# Varying a nanobody against small nuclear ribonucleoprotein E

The target is small nuclear ribonucleoprotein E: MSGRKQQVMVQPINVIFKYLQQRTKIQIWLYDNVDCRLEGRIIGFDEYMNVILDDVEEVFYGKKQSQPRNSLGRILLKGDNITLIQPVV

The starting nanobody, numbered sequentially along its chain, is: QVQLVESGGGLVQAGGSLRLSCAASGSIFNILQMGWYRQAPGKQRELVAAITGGGGTFYADSVKGRFTISRDNAKNTVYLQMNSLKPGDTAVYYCNLLDRAYGRIYEYWGQGTQVTVSS

A model of the two together, with the target as the first chain:
Amino acid sequence: MSGRKQQVMVQPINVIFKYLQQRTKIQIWLYDNVDCRLEGRIIGFDEYMNVILDDVEEVFYGKKQSQPRNSLGRILLKGDNITLIQPVV
Amino acid sequence: QVQLVESGGGLVQAGGSLRLSCAASGSIFNILQMGWYRQAPGKQRELVAAITGGGGTFYADSVKGRFTISRDNAKNTVYLQMNSLKPGDTAVYYCNLLDRAYGRIYEYWGQGTQVTVSS
């Protein structure tokens, strides 16, 4: 297993713009926190891959999976904390 | 509070040009993004172009090469230069502002300006 999974995966900025434009509900995997992911919609971003998210919920996995979802509202998430962004099916 | 006032909409023939302006006034602290959205009848509002606080610009594929977003920081005004207009560009265009103040992110919308492109 390579250690490269610890590096922040940079999504191409045009993919992030597409999620914004389509109002896609997305899930974000957080750097160094495997027990929690964020779900929400991107409403803004910058050239450093920082994203502004709305309708955000924390969703808990693993050791914390019994915890209910936690609503966070609208947040700014720094790009260096993002491992992966993917659509929620 | 922040107020956004759009101007520059109107009726134009296909192939023509329009320049939209959006002046932001009020208690603006840290602009994270300004942008232009549009909504055609029966369709969802969609992002057309955005400019970040750092000046980066981003465009929907349908308008790349035809539309240019720009900002005058001294006037807190964002512009959308629309060239080579097509009937499919007909929509109400809305200005959007994301501002960070007091540890919160505020979203503001203008009232919209109609753009009609005749064939």

All structures and effects described here come from computation, and none from experiment.

1. Phe58Ala with Ile105Leu is predicted to be highly unfavorable for binding. In the starting design, our first reference, Phe58 in CDR2 rests against target Ile13, Phe17, Phe45 and Glu47. Ile105 in CDR3 meets target Ile52, Arg74, Ile75 and Leu76. The variant has no reliable binding pose. Removing a ring and reshaping a branched side chain could each spoil hydrophobic packing.

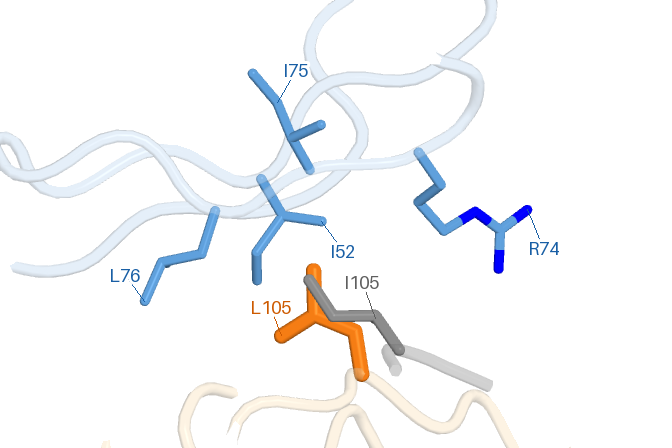
Ile105Leu beside target Ile52, Arg74, Ile75 and Leu76, with the old side chain gray, the new one orange and the target blue. Only one of the repeated predictions is pictured each time, with dashes for its possible hydrogen bonds; the text goes by what most predictions agree on, which may be fewer bonds.

2. The Leu98Ile variant's predicted affinity falls sharply. Leu98 in CDR3 nestles against target Ile43 and Ile52, while the isoleucine version cannot be placed with confidence. The two side chains are equally large, but isoleucine branches nearer the backbone, so shape seems to matter here.

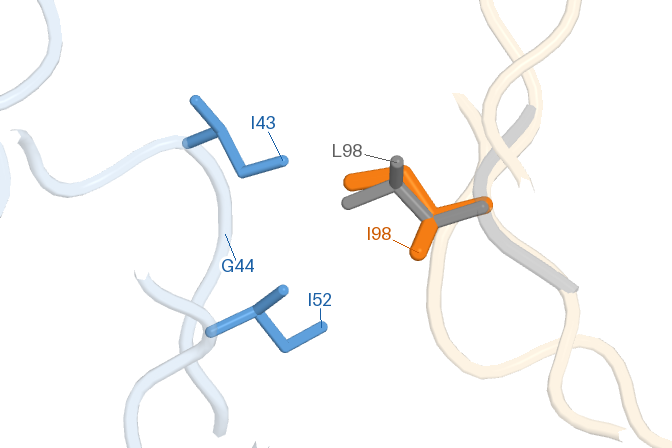
Leu98Ile overlaid on the reference pose, with target Ile43, Gly44 and Ile52.

3. For Tyr106Ser, the computed verdict is an equivalent binder. Either side chain at this CDR3 position only grazes target Arg74, so the ring probably adds little. Binder Ala60 loses contact with target Phe17 at no evident cost. The reference stays.

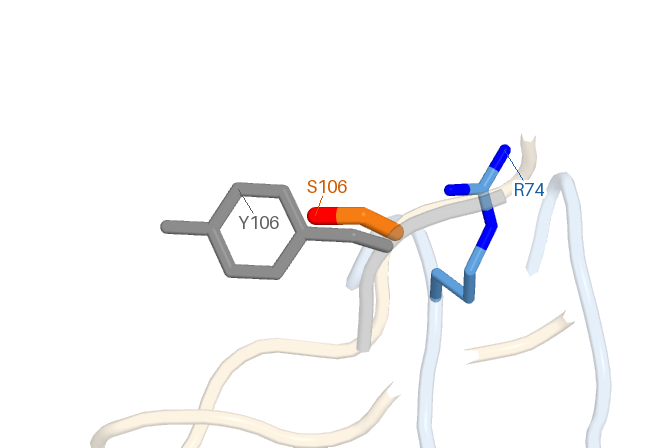
Tyr106Ser near target Arg74.

4. Judged against the reference, Gly54Ile, Gly56Ala and Leu98Ile together confer greatly diminished predicted binding. Of the CDR2 glycines, Gly54 has no consistent contact and Gly56 just brushes target Glu47. No dependable pose emerges, but Leu98Ile did that alone, so we learn little about the glycines.

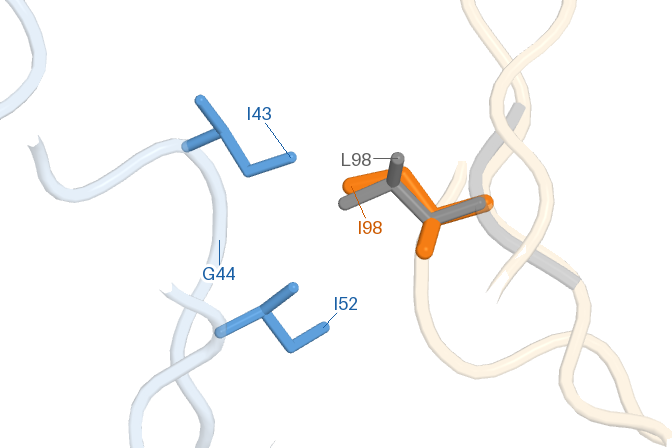
Leu98Ile overlaid on the reference pose, with target Ile43, Gly44 and Ile52.

5. Gly56Asp with Ile105Ala likely makes a much poorer binder. The model finds no convincing placement for it. Aspartate could bring a negative charge near target Glu47, and alanine is probably too short to cover the hydrophobic patch under Ile105. Either might be responsible.

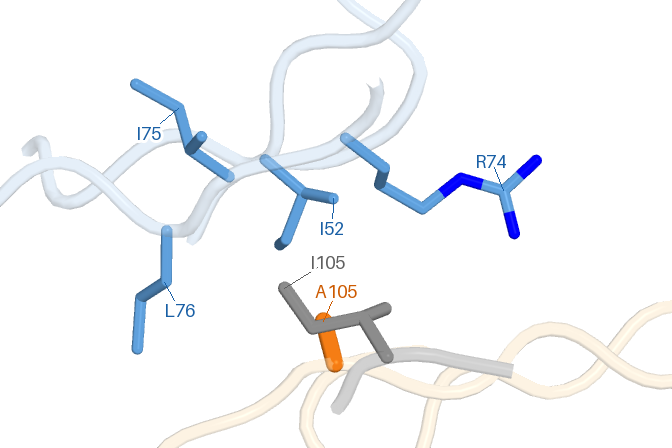
Ile105Ala with target Ile52, Arg74, Ile75 and Leu76.

6. Gln33Met with Gly55Tyr is favorable for predicted binding. In CDR1, Gln33 hydrogen-bonds to the backbone of target Ile43 and Phe45, whereas Met33 lies against target Gly44 and Phe45. Binder Leu32 also reaches target Leu76. A flexible nonpolar chain plausibly suits this surface. Position 55 in CDR2 makes no lasting contact with either side chain, though an indirect contribution remains possible. This variant becomes the reference.

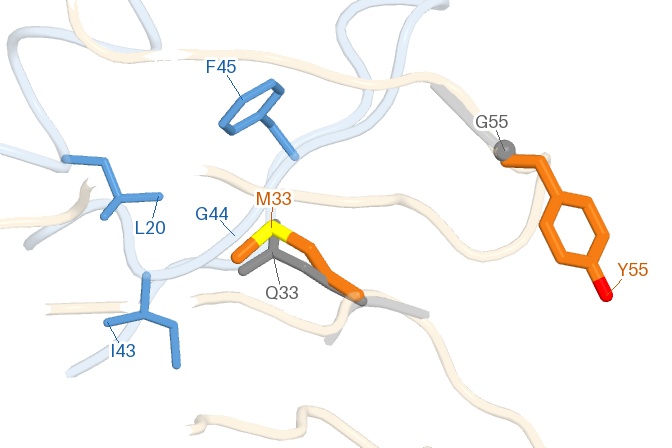
Gln33Met and Gly55Tyr with target Leu20, Ile43, Gly44 and Phe45.

7. The Tyr106Leu variant's predicted affinity is maintained. Leucine, like tyrosine and serine, only skims target Arg74, which again suggests a peripheral position. The replacement is not kept.

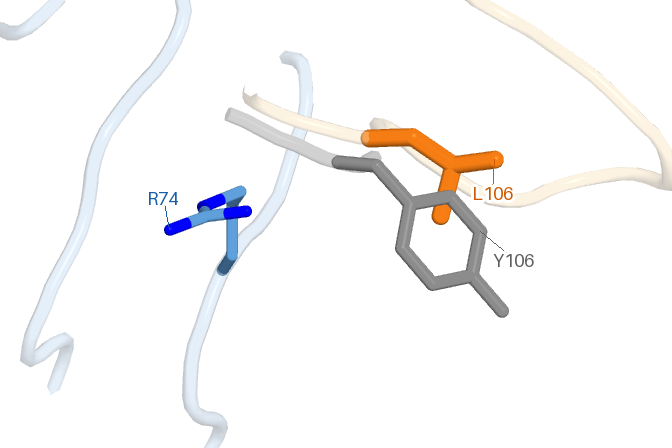
Tyr106Leu near target Arg74.

8. For Phe58Leu, the computed verdict is an improved binder. Leucine keeps the ring's hydrophobic contacts with target Ile13, Phe17 and Phe45. In the framework, binder Tyr37 gains a hydrogen bond to target Arg23, Gln44 meets target Gln22, and Leu47 forms a backbone-to-backbone hydrogen bond with target Gln21. Meanwhile, binder Leu32 leaves target Leu76, Ile105 leaves target Ile75, and Thr52 loses a hydrogen bond to target Glu47. The nanobody may be settling a little differently, and this is the new reference.

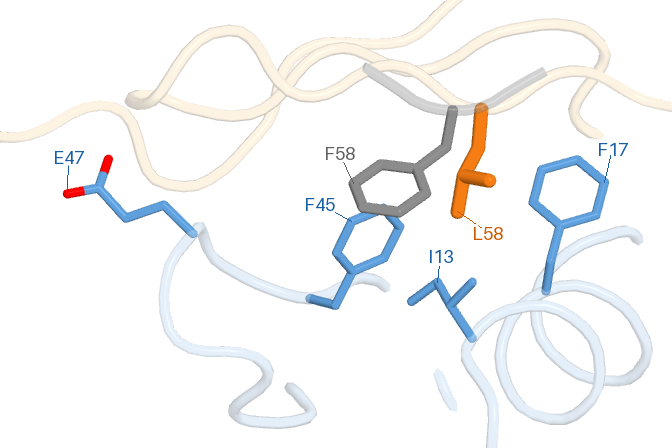
Phe58Leu with target Ile13, Phe17, Phe45 and Glu47.

9. Against that reference, Gly54Ser with Leu98Asn greatly weakens predicted binding and leaves the pose uncertain. Gly54 only brushes target Glu47, but Leu98 sits on target Ile43 and Ile52. A polar amide would be a poor partner for those isoleucines, although the serine may also contribute.

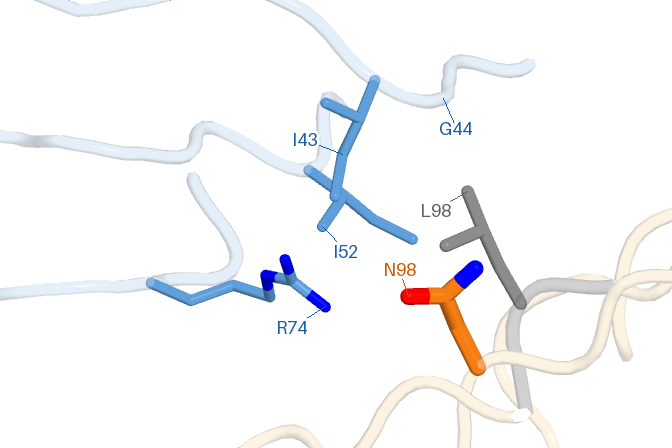
Leu98Asn with target Ile43, Gly44, Ile52 and Arg74.

10. Gly54Phe, Ile105Arg and Glu107Asp together likely give a far poorer binder, with no trustworthy pose. In the reference, Glu107 in CDR3 forms salt bridges with target Arg23 and Arg74, despite lying near target Asp54. Aspartate shortens that reach, Arg105 would put positive charge beside target Arg74, and Phe54 adds bulk to CDR2. Their effects cannot be separated.

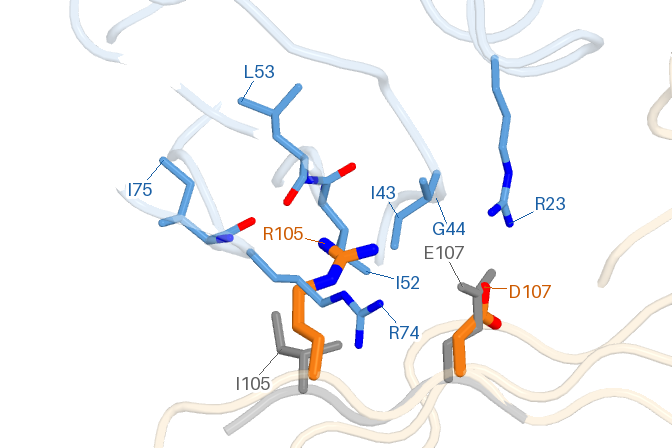
Ile105Arg and Glu107Asp overlaid on the reference pose, with target residues including Arg23, Ile52, Arg74 and Ile75.

11. Leu58Met with Leu98Tyr is expected to be very unfavorable for binding. Both leucines cover hydrophobic patches, and without them no clear binding mode appears. Tyrosine may be too bulky against target Ile43 and Ile52, but methionine's fit to target Ile13, Phe17 and Phe45 is also untested alone.

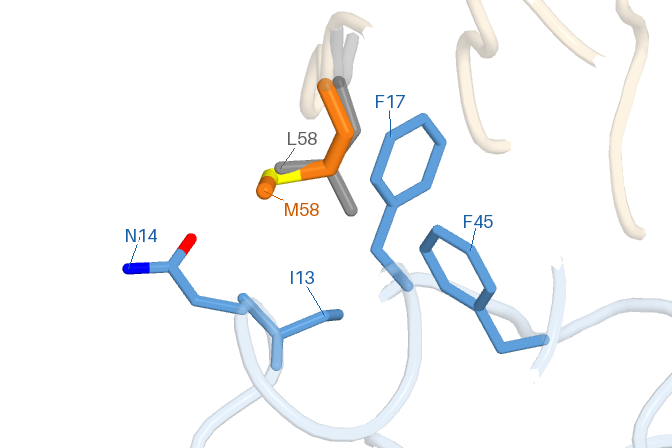
Leu58Met with target Ile13, Asn14, Phe17 and Phe45.

12. With Tyr59Phe and Tyr106Asp, predicted affinity holds steady. Position 59 in CDR2 has only glancing contact with target Phe17, with or without its hydroxyl. Asp106 remains at the fringe of target Arg74 and forms no salt bridge despite its opposite charge. The reference is unchanged.

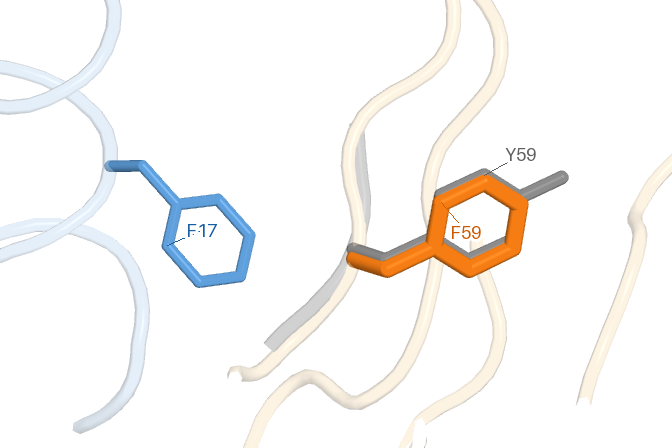
Tyr59Phe near target Phe17.

13. For Met33Arg with Leu58Phe, the computed verdict is a severely impaired binder. No credible pose remains. This sequence differs from variant 6 only at position 33, which points to the arginine. Its charged tip probably suits target Gly44 and Phe45 poorly compared with methionine.

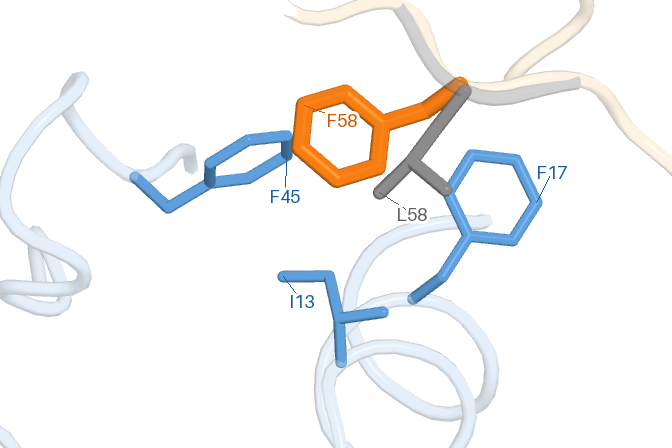
Leu58Phe overlaid on the reference pose, with target Ile13, Phe17 and Phe45.

14. Compared with the reference, Tyr59Phe with Glu107Ser confers much weaker predicted binding, and the model cannot settle on a pose. Phe59 was tolerated in variant 12, so suspicion falls on Ser107. Short and uncharged, it cannot replace the salt bridges to target Arg23 and Arg74.

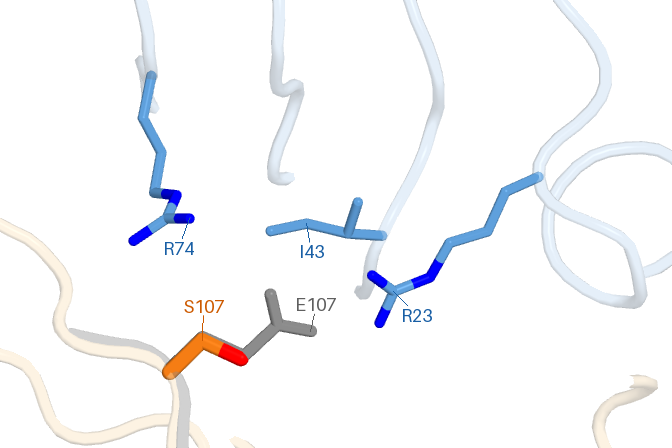
Glu107Ser overlaid on the reference pose, with target Arg23, Ile43 and Arg74.

15. Gly53His with Glu107Asp likely yields a much worse binder. Asp107 keeps the charge but loses both salt bridges and scarcely reaches target Arg74, suggesting that length matters too. In CDR2, His53 loses glycine's faint contact with target Glu47 and may share the blame. Binder Tyr37 and Gln44 also let go of target Arg23 and Gln22.

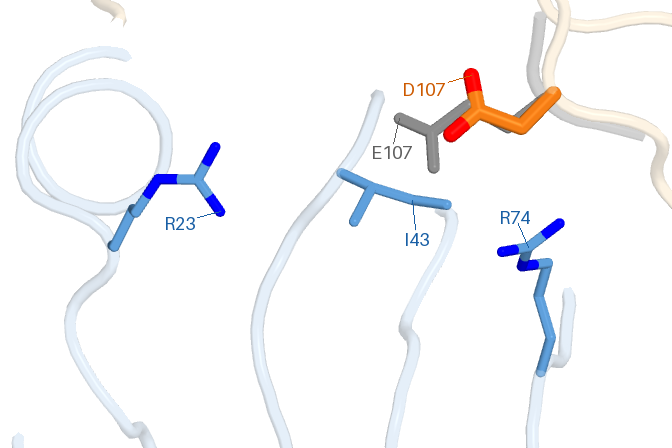
Glu107Asp with target Arg23, Ile43 and Arg74.

16. Met33Val with Glu107Lys is strongly unfavorable for predicted binding, leaving no well-defined pose. Lysine would face target Arg23 and Arg74 with a repelling charge, and valine may be too short to reach target Gly44 and Phe45. Either could explain the drop.

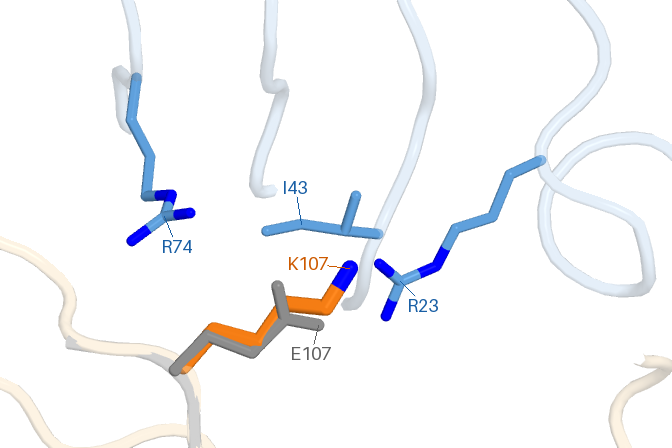
Glu107Lys overlaid on the reference pose, with target Arg23, Ile43 and Arg74.

17. The Thr52Ser variant's predicted affinity decreases steeply. Thr52 in CDR2 touches target Phe45, Asp46 and Glu47, while serine keeps only Asp46. Threonine's extra methyl group seems to provide useful packing in this setting, with leucine at binder position 58.

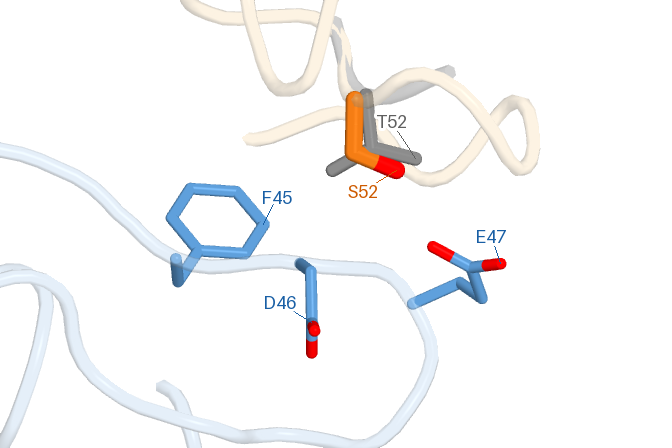
Thr52Ser with target Phe45, Asp46 and Glu47.

18. For Phe29Ser, Thr52Ser and Leu58Phe together, the computed verdict is an improved binder. Ser52 now hydrogen-bonds to target Glu47 as well as touching Asp46. Phe58 covers target Ile13, Phe17 and Phe45 and extends to Asp46 and Glu47, perhaps making up for the missing methyl. Position 29 in CDR1 has no stable contact before or after. Binder Tyr37 trades its bond to target Arg23 for contact with Leu20, the backbone of binder Arg45 bonds to Arg23, and Ile105 regains target Ile75. Binder Gln44 and Glu46 release target Gln22 and Gln21. No single replacement can claim the gain, and all three are kept.

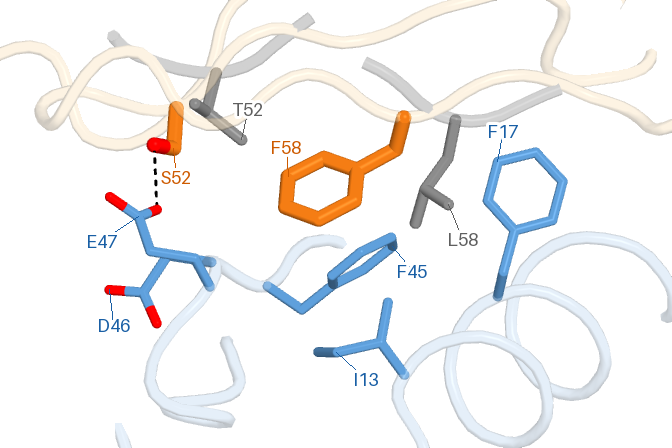
Leu58Phe and Thr52Ser with target Ile13, Phe17, Phe45, Asp46 and Glu47.

Variant 18 is the best design overall, with a confidently modelled interface and far better predicted binding than the start. It carries Phe29Ser, Gln33Met, Thr52Ser and Gly55Tyr, with position 58 back to phenylalanine.

Its sequence is: QVQLVESGGGLVQAGGSLRLSCAASGSISNILMMGWYRQAPGKQRELVAAISGGYGTFYADSVKGRFTISRDNAKNTVYLQMNSLKPGDTAVYYCNLLDRAYGRIYEYWGQGTQVTVSS

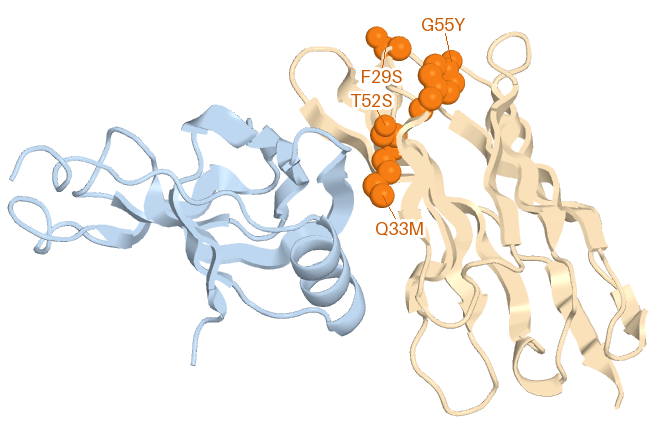
The final complex, with the target pale blue, the binder pale orange and side chains that differ from the start as orange spheres.

So what does this target want? The predictions favor well-fitted hydrophobic side chains: binder Leu98 against target Ile43, Ile105 across target Ile52 and Arg74 to Leu76, and Met33 on target Gly44 and Phe45. Position 58 takes phenylalanine or leucine against target Ile13, Phe17 and Phe45, and seems linked to position 52, where serine is favored only alongside Phe58 and Ser29. Framework Tyr37, Leu47 and Ala60 add packing on the target helix bearing Phe17 and Leu20. Position 107 appears to need glutamate's charge and length to reach target Arg74.

The predictions disfavor arginine at binder position 33 and even isoleucine at 98. Every variant that altered 105 or 107 also fared badly, though always with other replacements present. Position 106 accepts varied side chains and 59 tolerates phenylalanine, but neither offers a predicted gain.